Editing a minibinder against a Burkholderiales cyclase domain protein

The target is an adenylate/guanylate cyclase domain-containing protein from Burkholderiales.

Target sequence: MDKRSAVVINGKSVSIEWTRSAERALVDRSRPLVVELELYFSCLVKKFVRFHDEPAGRAAVGVGDKLMLCFRSVTSTACTMEVAERLGRQPETELDTAASKQFAPKRVRLNFRGGRWQGEFWM

Starting binder: DKEEALRLLKFSLKLVVEMMLEKGDIEKAKEIGERIYERAVKIVGGDKNDEDVKDIKKLKEEML

Computed backbone of the complex, before any changes:
């Protein structure tokens, strides 16, 4: 049975759920897991999920004691299908406008399998 | 899924094109706007009469 919670990001309710295996992995941690949700905007839109052992200056919100969530919108000046699909090899610029702060994920799902964190989110 | 993709492309139009216009890069803004419109049309299988695609086109024309 999956665990569920909710937090507020950008004034909106964000639903988070995670598997039992993820819950066991979270309980074993000495520091909260930081889940970075990135929405990349260019001539197409991509979603990325990254995992970190510390906030490192990110604006993260707590989901209980062992899980933190952050959401960022970014762009790049490179606007090709190949570059957008391979994001992570180009400099990213944060979209820090009033309009960009109106976004938040609706749902987030986390799993831990084979020693690796996995995540997905929907807008 | 198509609904989310089209909604997010409309947001990309507002955010990225606005950013390029603010930086004075008008030609890049036009290029990105056209590519976003082309992507939206592709998502709906070429149907330029799709209501979301028409909304994206109208927004692009209003901004550029």
């Amino acid at each position: 049975m999956d665990k569920r919670s909710a937090v507020v990001i950008n004034g909106k309710s964000v639903s988070i759920e995670w598997t039992r295996s993820a819950e066991r992995a979270l309980v074993d941690r000495s520091r909260p897991l930081v889940v970075e949700l990135e929405l990349y905007f260019s001539c197409l839109v991509k979603k990325f999920v990254r995992f970190h052992d510390e906030p490192a200056g990110r604006a993260a919100v707590g989901v209980g004691d062992k899980l933190m969530l952050c959401f960022r919108s970014v762009t790049s000046t490179a606007c090709t299908m190949e570059v957008a699909e391979r994001l992570g090899r180009q400099p990213e610029t944060e979209l820090d406008t009033a309009a960009s702060k109106q976004f938040a994920p609706k749902r987030v799902r986390l799993n831990f399998r084979g020693g690796r964190w996995q995540g997905e989110f929907w807008m | 899924d198509k609904e989310e993709a089209l909604r997010l492309l409309k947001f990309s139009l507002k955010l990225v094109v606005e950013m390029m216009l603010e930086k004075g890069d008008i030609e890049k803004a036009k290029e990105i706007g056209e590519r976003i419109y082309e992507r939206a049309v592709k998502i709906v299988g070429g149907d330029k009469n799709d209501e979301d695609v028409k909304d994206i086109k109208k927004l692009k024309e209003e901004m550029l």

Every structure and outcome here comes from computation, and none has been measured.

The first candidate makes three edits to the starting binder, Glu4Lys, Lys28Leu and Ile36Tyr, and is predicted to destabilize the complex. In the start, which is our reference for now, Glu4 on the first helix forms a salt bridge with target Lys47. On the second helix, Lys28 grazes target Thr77 and Ile36 rests against target Cys43. Charge reversal and crowding are both plausible costs, but the candidate has no reliable placement on the target to inspect.

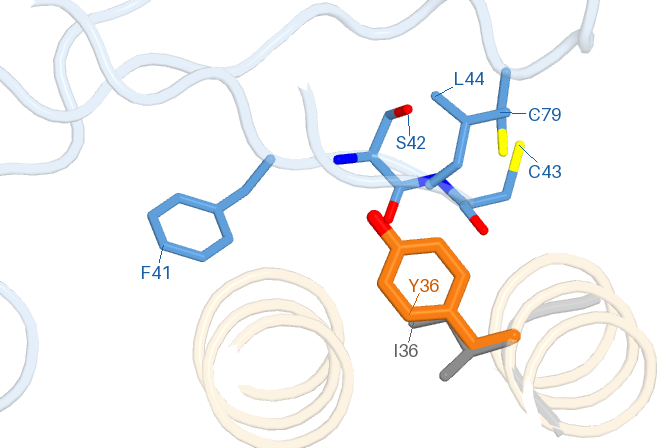
Ile36Tyr overlaid on the reference pose near target Ser42, Cys43 and Leu44, with the old side chain gray, the new one orange and target residues blue. Each close-up shows one of several predicted models, with close polar atoms joined by dashes; the text follows the consensus of the predictions, so the two can differ.

Next come Glu4Tyr, Phe11Glu, Ser12Ile and Leu15Met, a set predicted to be harmful. The reference gathers Phe11, Ser12 and Leu15 around target Phe41, with Ser12 also hydrogen bonding to the backbone of target Ser42. Glutamate would bring charge to an oily patch, and isoleucine has no hydroxyl to bond with. Either could explain why the model cannot place this binder with confidence.

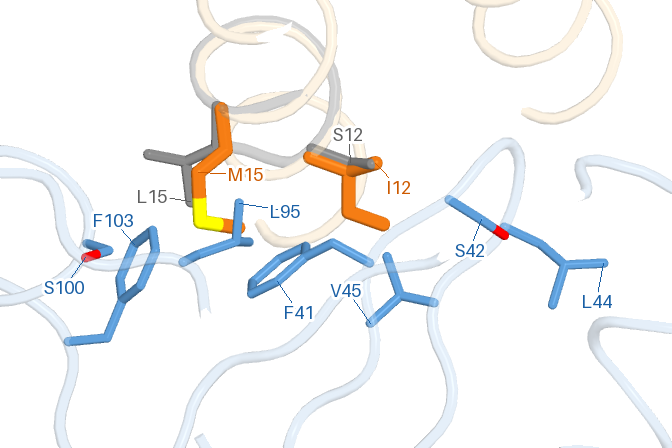
Leu15Met and Ser12Ile overlaid on the reference pose near target Phe41, Ser42 and Phe103.

With Glu4Gln, Leu8Tyr, Ile36Leu and Arg39His, the prediction is a less stable complex. The binder's Leu8 normally lies against target Leu39, Val45 and Met123, a hydrophobic surface that suits leucine. The edits enlarge that side chain, remove the charge at position 4 and reshape the second helix's contact face. The resulting pose is too uncertain to single out a cause.

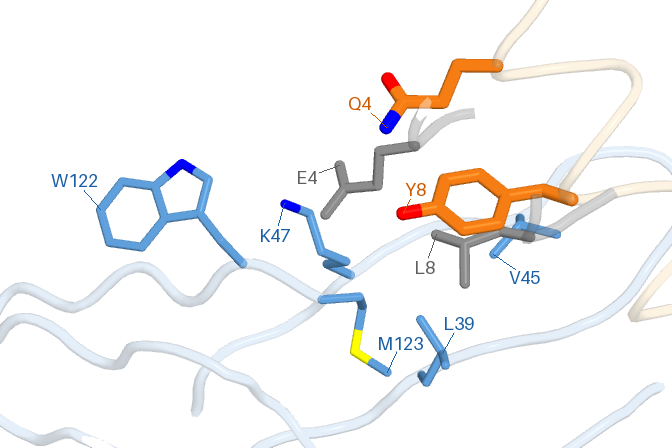
Leu8Tyr and Glu4Gln near target Leu39, Val45, Lys47 and Met123.

Leu8Val, Leu9Val, Phe11Leu and Leu15Phe together are predicted to destabilize the complex. All four keep the first helix oily, yet no trustworthy pose emerges. The binder's Phe11 and Leu15 had both leaned on target Phe41 and Phe103, so shape may matter here as well as hydrophobicity. Valine is also a poorer helix former than leucine.

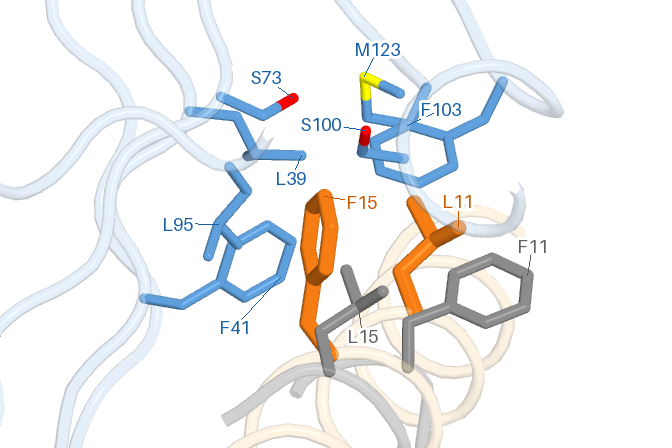
Leu15Phe and Phe11Leu near target Phe41, Leu95 and Phe103.

Arg39Asn, on its own, is predicted to stabilize the complex. From the second helix, the long arginine only brushed target Cys43, Leu44 and Met81. Asparagine hydrogen bonds to the backbone of Cys43 and settles against Leu44. Loops often leave backbone groups exposed, and a short amide seems well placed to meet this one. This candidate becomes the reference.

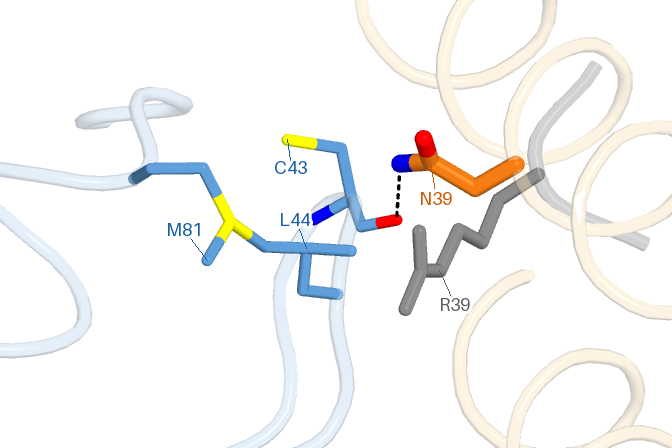
Arg39Asn beside target Cys43, Leu44 and Met81.

The combination of Glu4Gln, Phe11Asn, Ile36Val and Asn39Phe is predicted to be very harmful. Phenylalanine cannot make the hydrogen bond that the binder's Asn39 just gained, while Phe11Asn removes the ring that touched target Phe103. Position 36 also shrinks next to target Cys43. No dependable pose remains, and the blame cannot be divided.

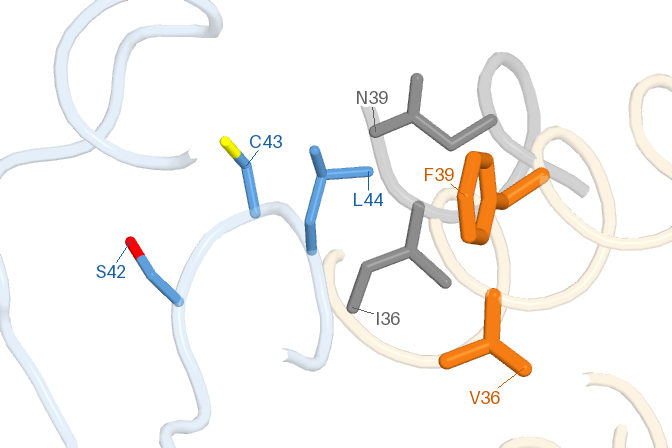
Asn39Phe and Ile36Val near target Ser42, Cys43 and Leu44.

Arg7Trp, Leu8Asp, Leu15Tyr and Lys23Pro are predicted to destabilize the complex severely, leaving its arrangement unresolved. Aspartate would put a charge where the binder's Leu8 meets hydrophobic target residues, and tyrosine would add bulk against target Phe41 and Leu95. The binder's Lys23 has no lasting contact, but proline there could disturb the first helix.

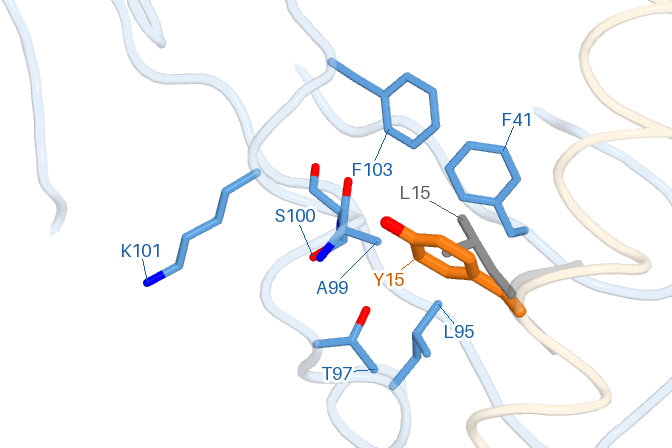
Leu15Tyr overlaid on the reference pose near target Phe41, Leu95 and Phe103.

For Lys28Arg, Ile36Lys and Asn39Lys, the predicted harm is large. Two long, charged side chains replace the binder residues that fit against target Cys43 and Leu44, a stretch with no acidic side chain to welcome them. That mismatch is an inference, since the model finds no convincing way to dock the candidate.

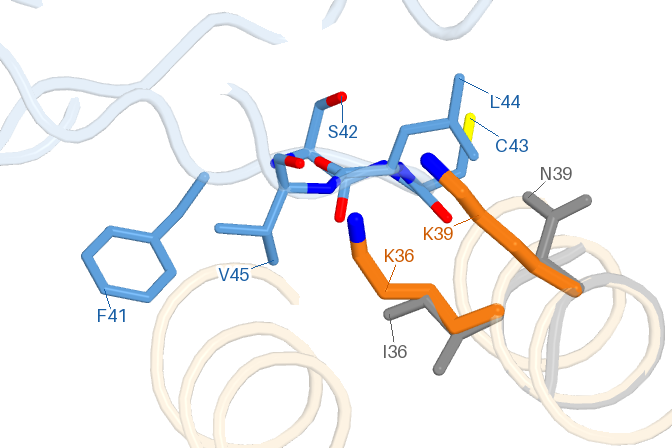
Asn39Lys and Ile36Lys overlaid on the reference pose near target Cys43 and Leu44.

Met20Thr, Lys28Thr, Ile32Phe and Asn39Ser are predicted to be harmful as a group. On the second helix, Phe32 keeps isoleucine's contact with target Cys79 and adds Cys43, while Ser39 keeps the backbone hydrogen bond but gives up target Leu44. Neither threonine reaches target Thr77, and the binder's Val16 slips off target Phe41. The losses may outweigh what the larger ring adds.

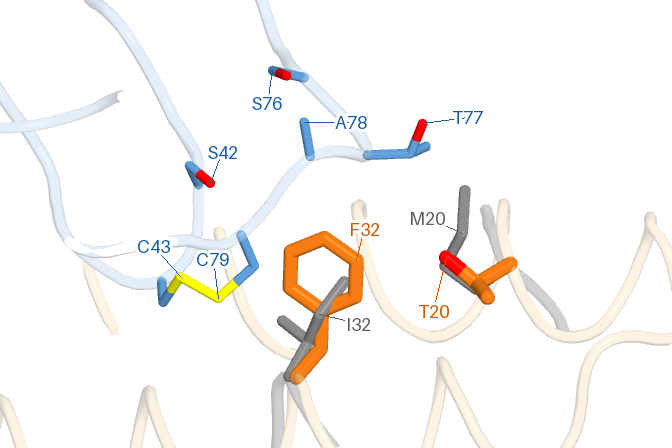
Ile32Phe and Met20Thr near target Cys43, Thr77 and Cys79.

The single edit Leu15Ile is predicted to be harmless, with no real gain either. Isoleucine retains target Phe41 and Leu95 and also touches Phe103, while binder Leu9 and Lys28 pick up target Val45 and Thr77. This site apparently accepts either similarly sized hydrophobe, and added contacts need not improve a design. The reference keeps Leu15.

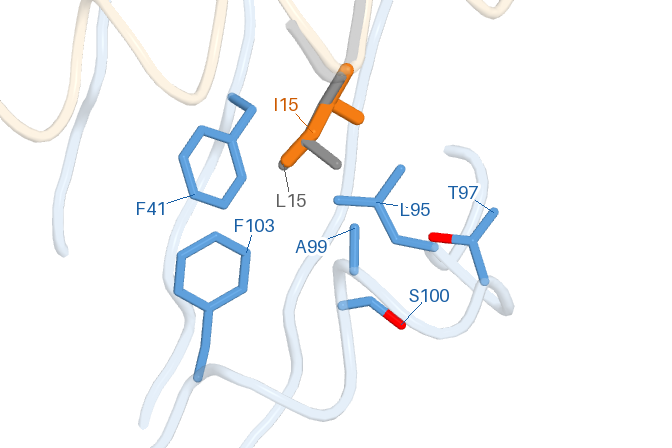
Leu15Ile among target Phe41, Leu95 and Phe103.

A candidate carrying Leu8Val, Val16Met, Lys23His and Ile32Tyr is predicted to destabilize the complex. Valine has less reach toward target Leu39, Val45 and Met123, while the residues facing target Phe41 and Cys79 both grow. A gap in one place and crowding in another are possible, though the pose is too doubtful to show either.

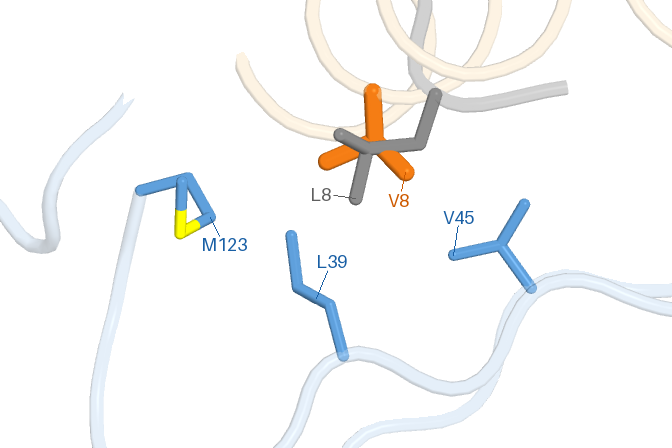
Leu8Val near target Leu39, Val45 and Met123.

A much less stable complex is predicted for Glu4Asp, Val16Pro and Arg35Gln. Proline lacks the backbone NH that a helix needs, and here it lands within the first helix, facing target Phe41. It is the natural suspect, but the other edits shorten the binder residues touching target Lys47 and Cys43. Without a credible pose, all three remain in question.

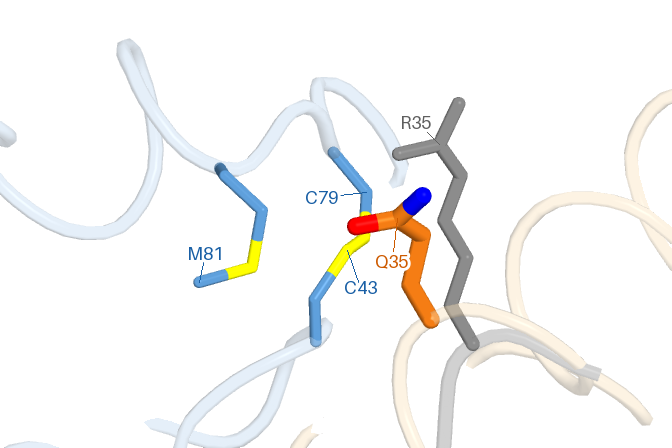
Arg35Gln near target Cys43, Cys79 and Met81.

Ser12Thr, Ile32Tyr and Asn39Tyr are predicted to do substantial harm. In the reference, the binder's small Ser12 and Asn39 bond to the backbone of target Ser42 and Cys43. The replacements can still form hydrogen bonds, but their extra bulk may prevent so close an approach. Once again, the binder's position cannot be pinned down.

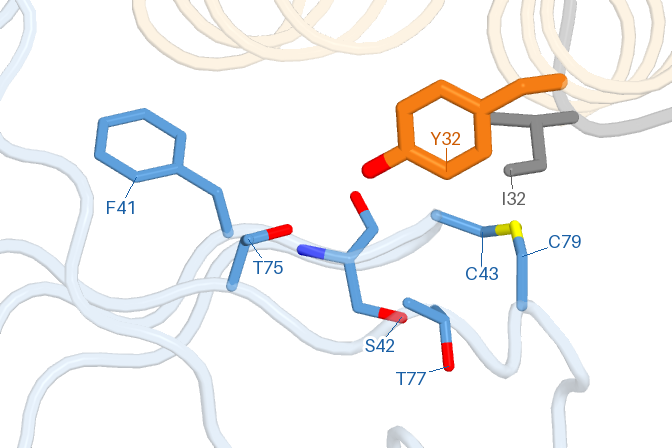
Ile32Tyr near target Cys43, Thr77 and Cys79.

Arg7Met is predicted to be neutral. It removes a positive charge close to target Lys106, leaving a methionine that skims target Met123, and the binder's Arg35 gains a hydrogen bond to the backbone of target Cys79. The like charges presumably cost little, perhaps because water screens them. Arg7 stays.

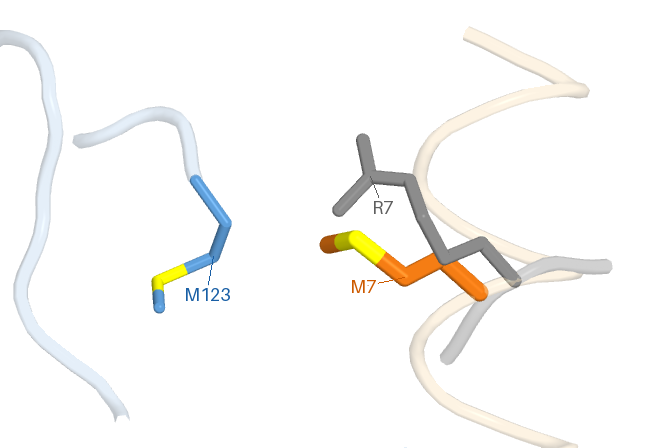
Arg7Met beside target Met123.

Taken together, Leu8Tyr, Leu9Ile and Met20His are predicted to be harmful. The binder's Tyr8 keeps leucine's partners and extends to target Phe41 and Phe103, so a ring can fit there. However, Ile9 loses target Leu44 and only grazes Val45, His20 makes just glancing contact with target Thr77, and binder Glu4 loses its salt bridge. Broader packing at one position does not appear to cover losses around it.

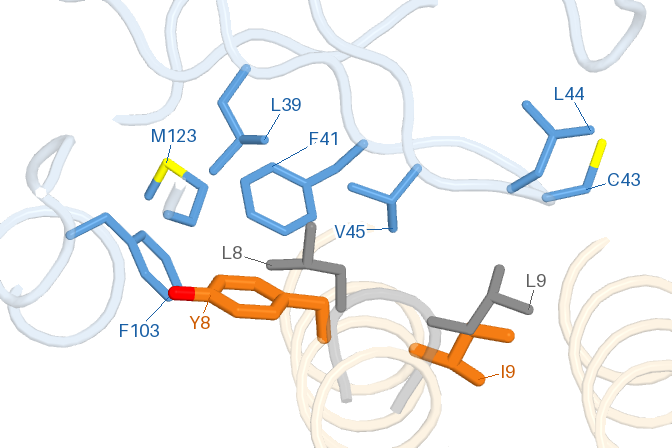
Leu8Tyr and Leu9Ile near target Leu39, Phe41, Leu44 and Val45.

Leu9Tyr, Val16Gln and Arg35Lys are predicted to stabilize the complex. The binder's Tyr9 keeps target Leu44, adds Val45 and hydrogen bonds to the Val45 backbone. Where valine simply leaned on target Phe41, Gln16 rests on target Ser42 and bonds to Thr75 and the backbones of Phe41 and Ser76. Binder Lys35 holds target Cys43 but lets go of Cys79.

Elsewhere, binder Leu8, Phe11 and Leu15 gain target Phe103, Leu95 and Thr75, respectively. Binder Glu4 loses its salt bridge and hydrogen bond, and Arg7 no longer sits close to target Lys106. Satisfying polar groups beside the oily patch is a plausible source of the gain, though no edit is isolated. All three enter the reference.

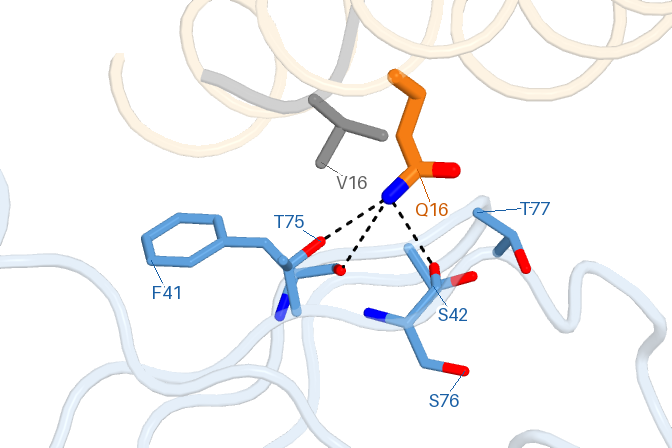
Val16Gln among target Phe41, Ser42, Thr75 and Ser76.

The edits Glu4Arg, Met20Gln, Lys30Arg and Glu62Gln are predicted to be helpful. Glutamate had been left with only its packing against target Met123. Arginine keeps that, hydrogen bonds to the Met123 backbone and lies along target Lys106 despite their like charges. Binder Gln20 gives up target Thr77, binder Met19 leaves target Thr75, and binder positions 30 and 62 have no steady contact before or after. Arg4 offers the most visible explanation but cannot be credited alone. All four are carried forward.

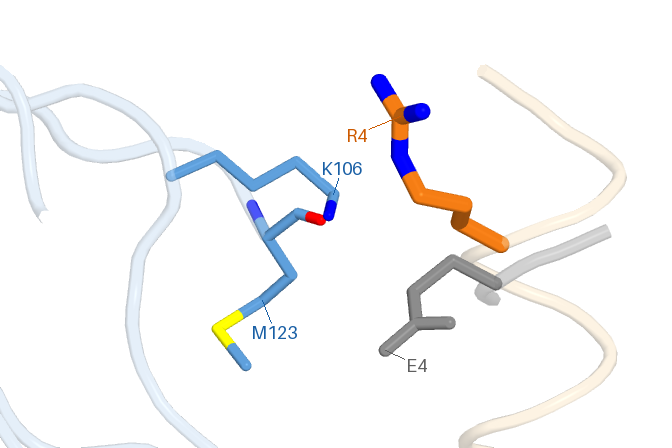
Glu4Arg beside target Lys106 and Met123.

Ile36Val alone is predicted to destabilize the complex strongly. The binder's isoleucine sat against target Cys43, and with one carbon removed the model no longer finds a reliable pose. Since tyrosine, leucine and lysine also appeared here only in unfavorable candidates, the likely requirement is a close fit, either to the target loop or within the binder. Ile36 stays.

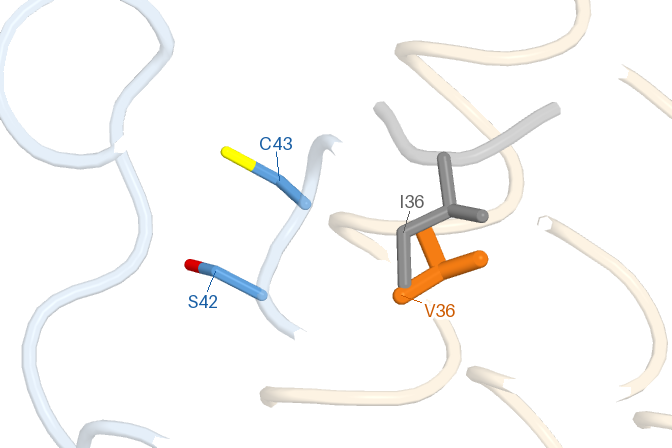
Ile36Val next to target Ser42 and Cys43.

Leu59Met is predicted to be very harmful. This position on the binder's third helix makes no steady target contact with either side chain, and the only loss noted is between binder Phe11 and target Gln102. The contacts do not explain so large an effect, although altered packing inside the binder might. The edit is dropped.

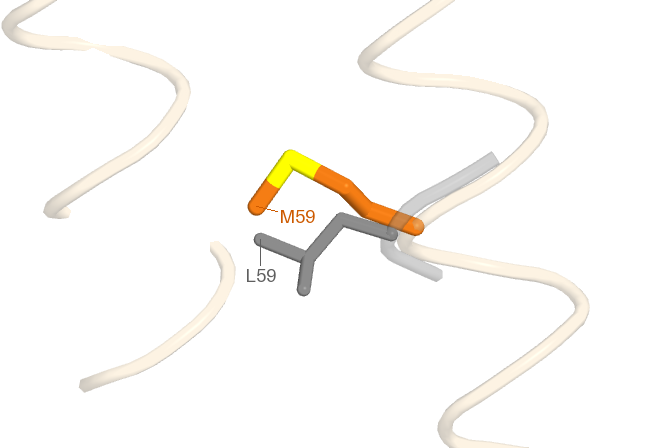
Leu59Met, with no target residue near enough to be drawn.

The best design overall carries Glu4Arg, Leu9Tyr, Val16Gln, Met20Gln, Lys30Arg, Arg35Lys, Arg39Asn and Glu62Gln. It is predicted to form a far more stable complex than the start, with a confidently modelled interface.

Final binder: DKERALRLYKFSLKLQVEMQLEKGDIEKAREIGEKIYENAVKIVGGDKNDEDVKDIKKLKEQML

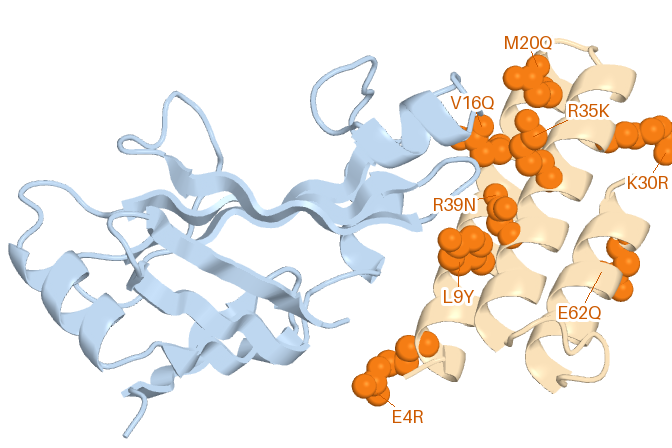
The final complex, with the target pale blue, the binder pale orange and side chains that differ from the start as orange spheres.

Against this target, the predictions favor a hydrophobic center on the binder's first helix. Leu8 covers target Leu39, Phe41, Val45, Phe103 and Met123, while Phe11 meets target Phe41, Leu95, Gln102 and Phe103. Position 15, facing target Thr75 and Leu95, suits a medium hydrophobe, with leucine and isoleucine about equal where compared. On the second helix, the favored design keeps Ile32 against target Cys79, and Lys35 and the especially sensitive Ile36 against target Cys43.

Around that center, the predictions favor side chains that hydrogen bond to the target's backbone. Binder Asn39, reaching target Cys43, has the clearest evidence. Binder Tyr9, Gln16 and Arg4 do the same at target Val45, Ser76 and Met123, though they arrived in groups, and the small binder Ser12 does so at target Ser42. The starting salt bridge to target Lys47 appears dispensable.

The single edits argue against trimming binder Ile36 or swapping Leu59 for methionine, even though the latter lies away from the target. Less certainly, the grouped edits argue against charge at binder positions 8, 11 and 36, extra bulk at 12 and 39, and proline in the first helix.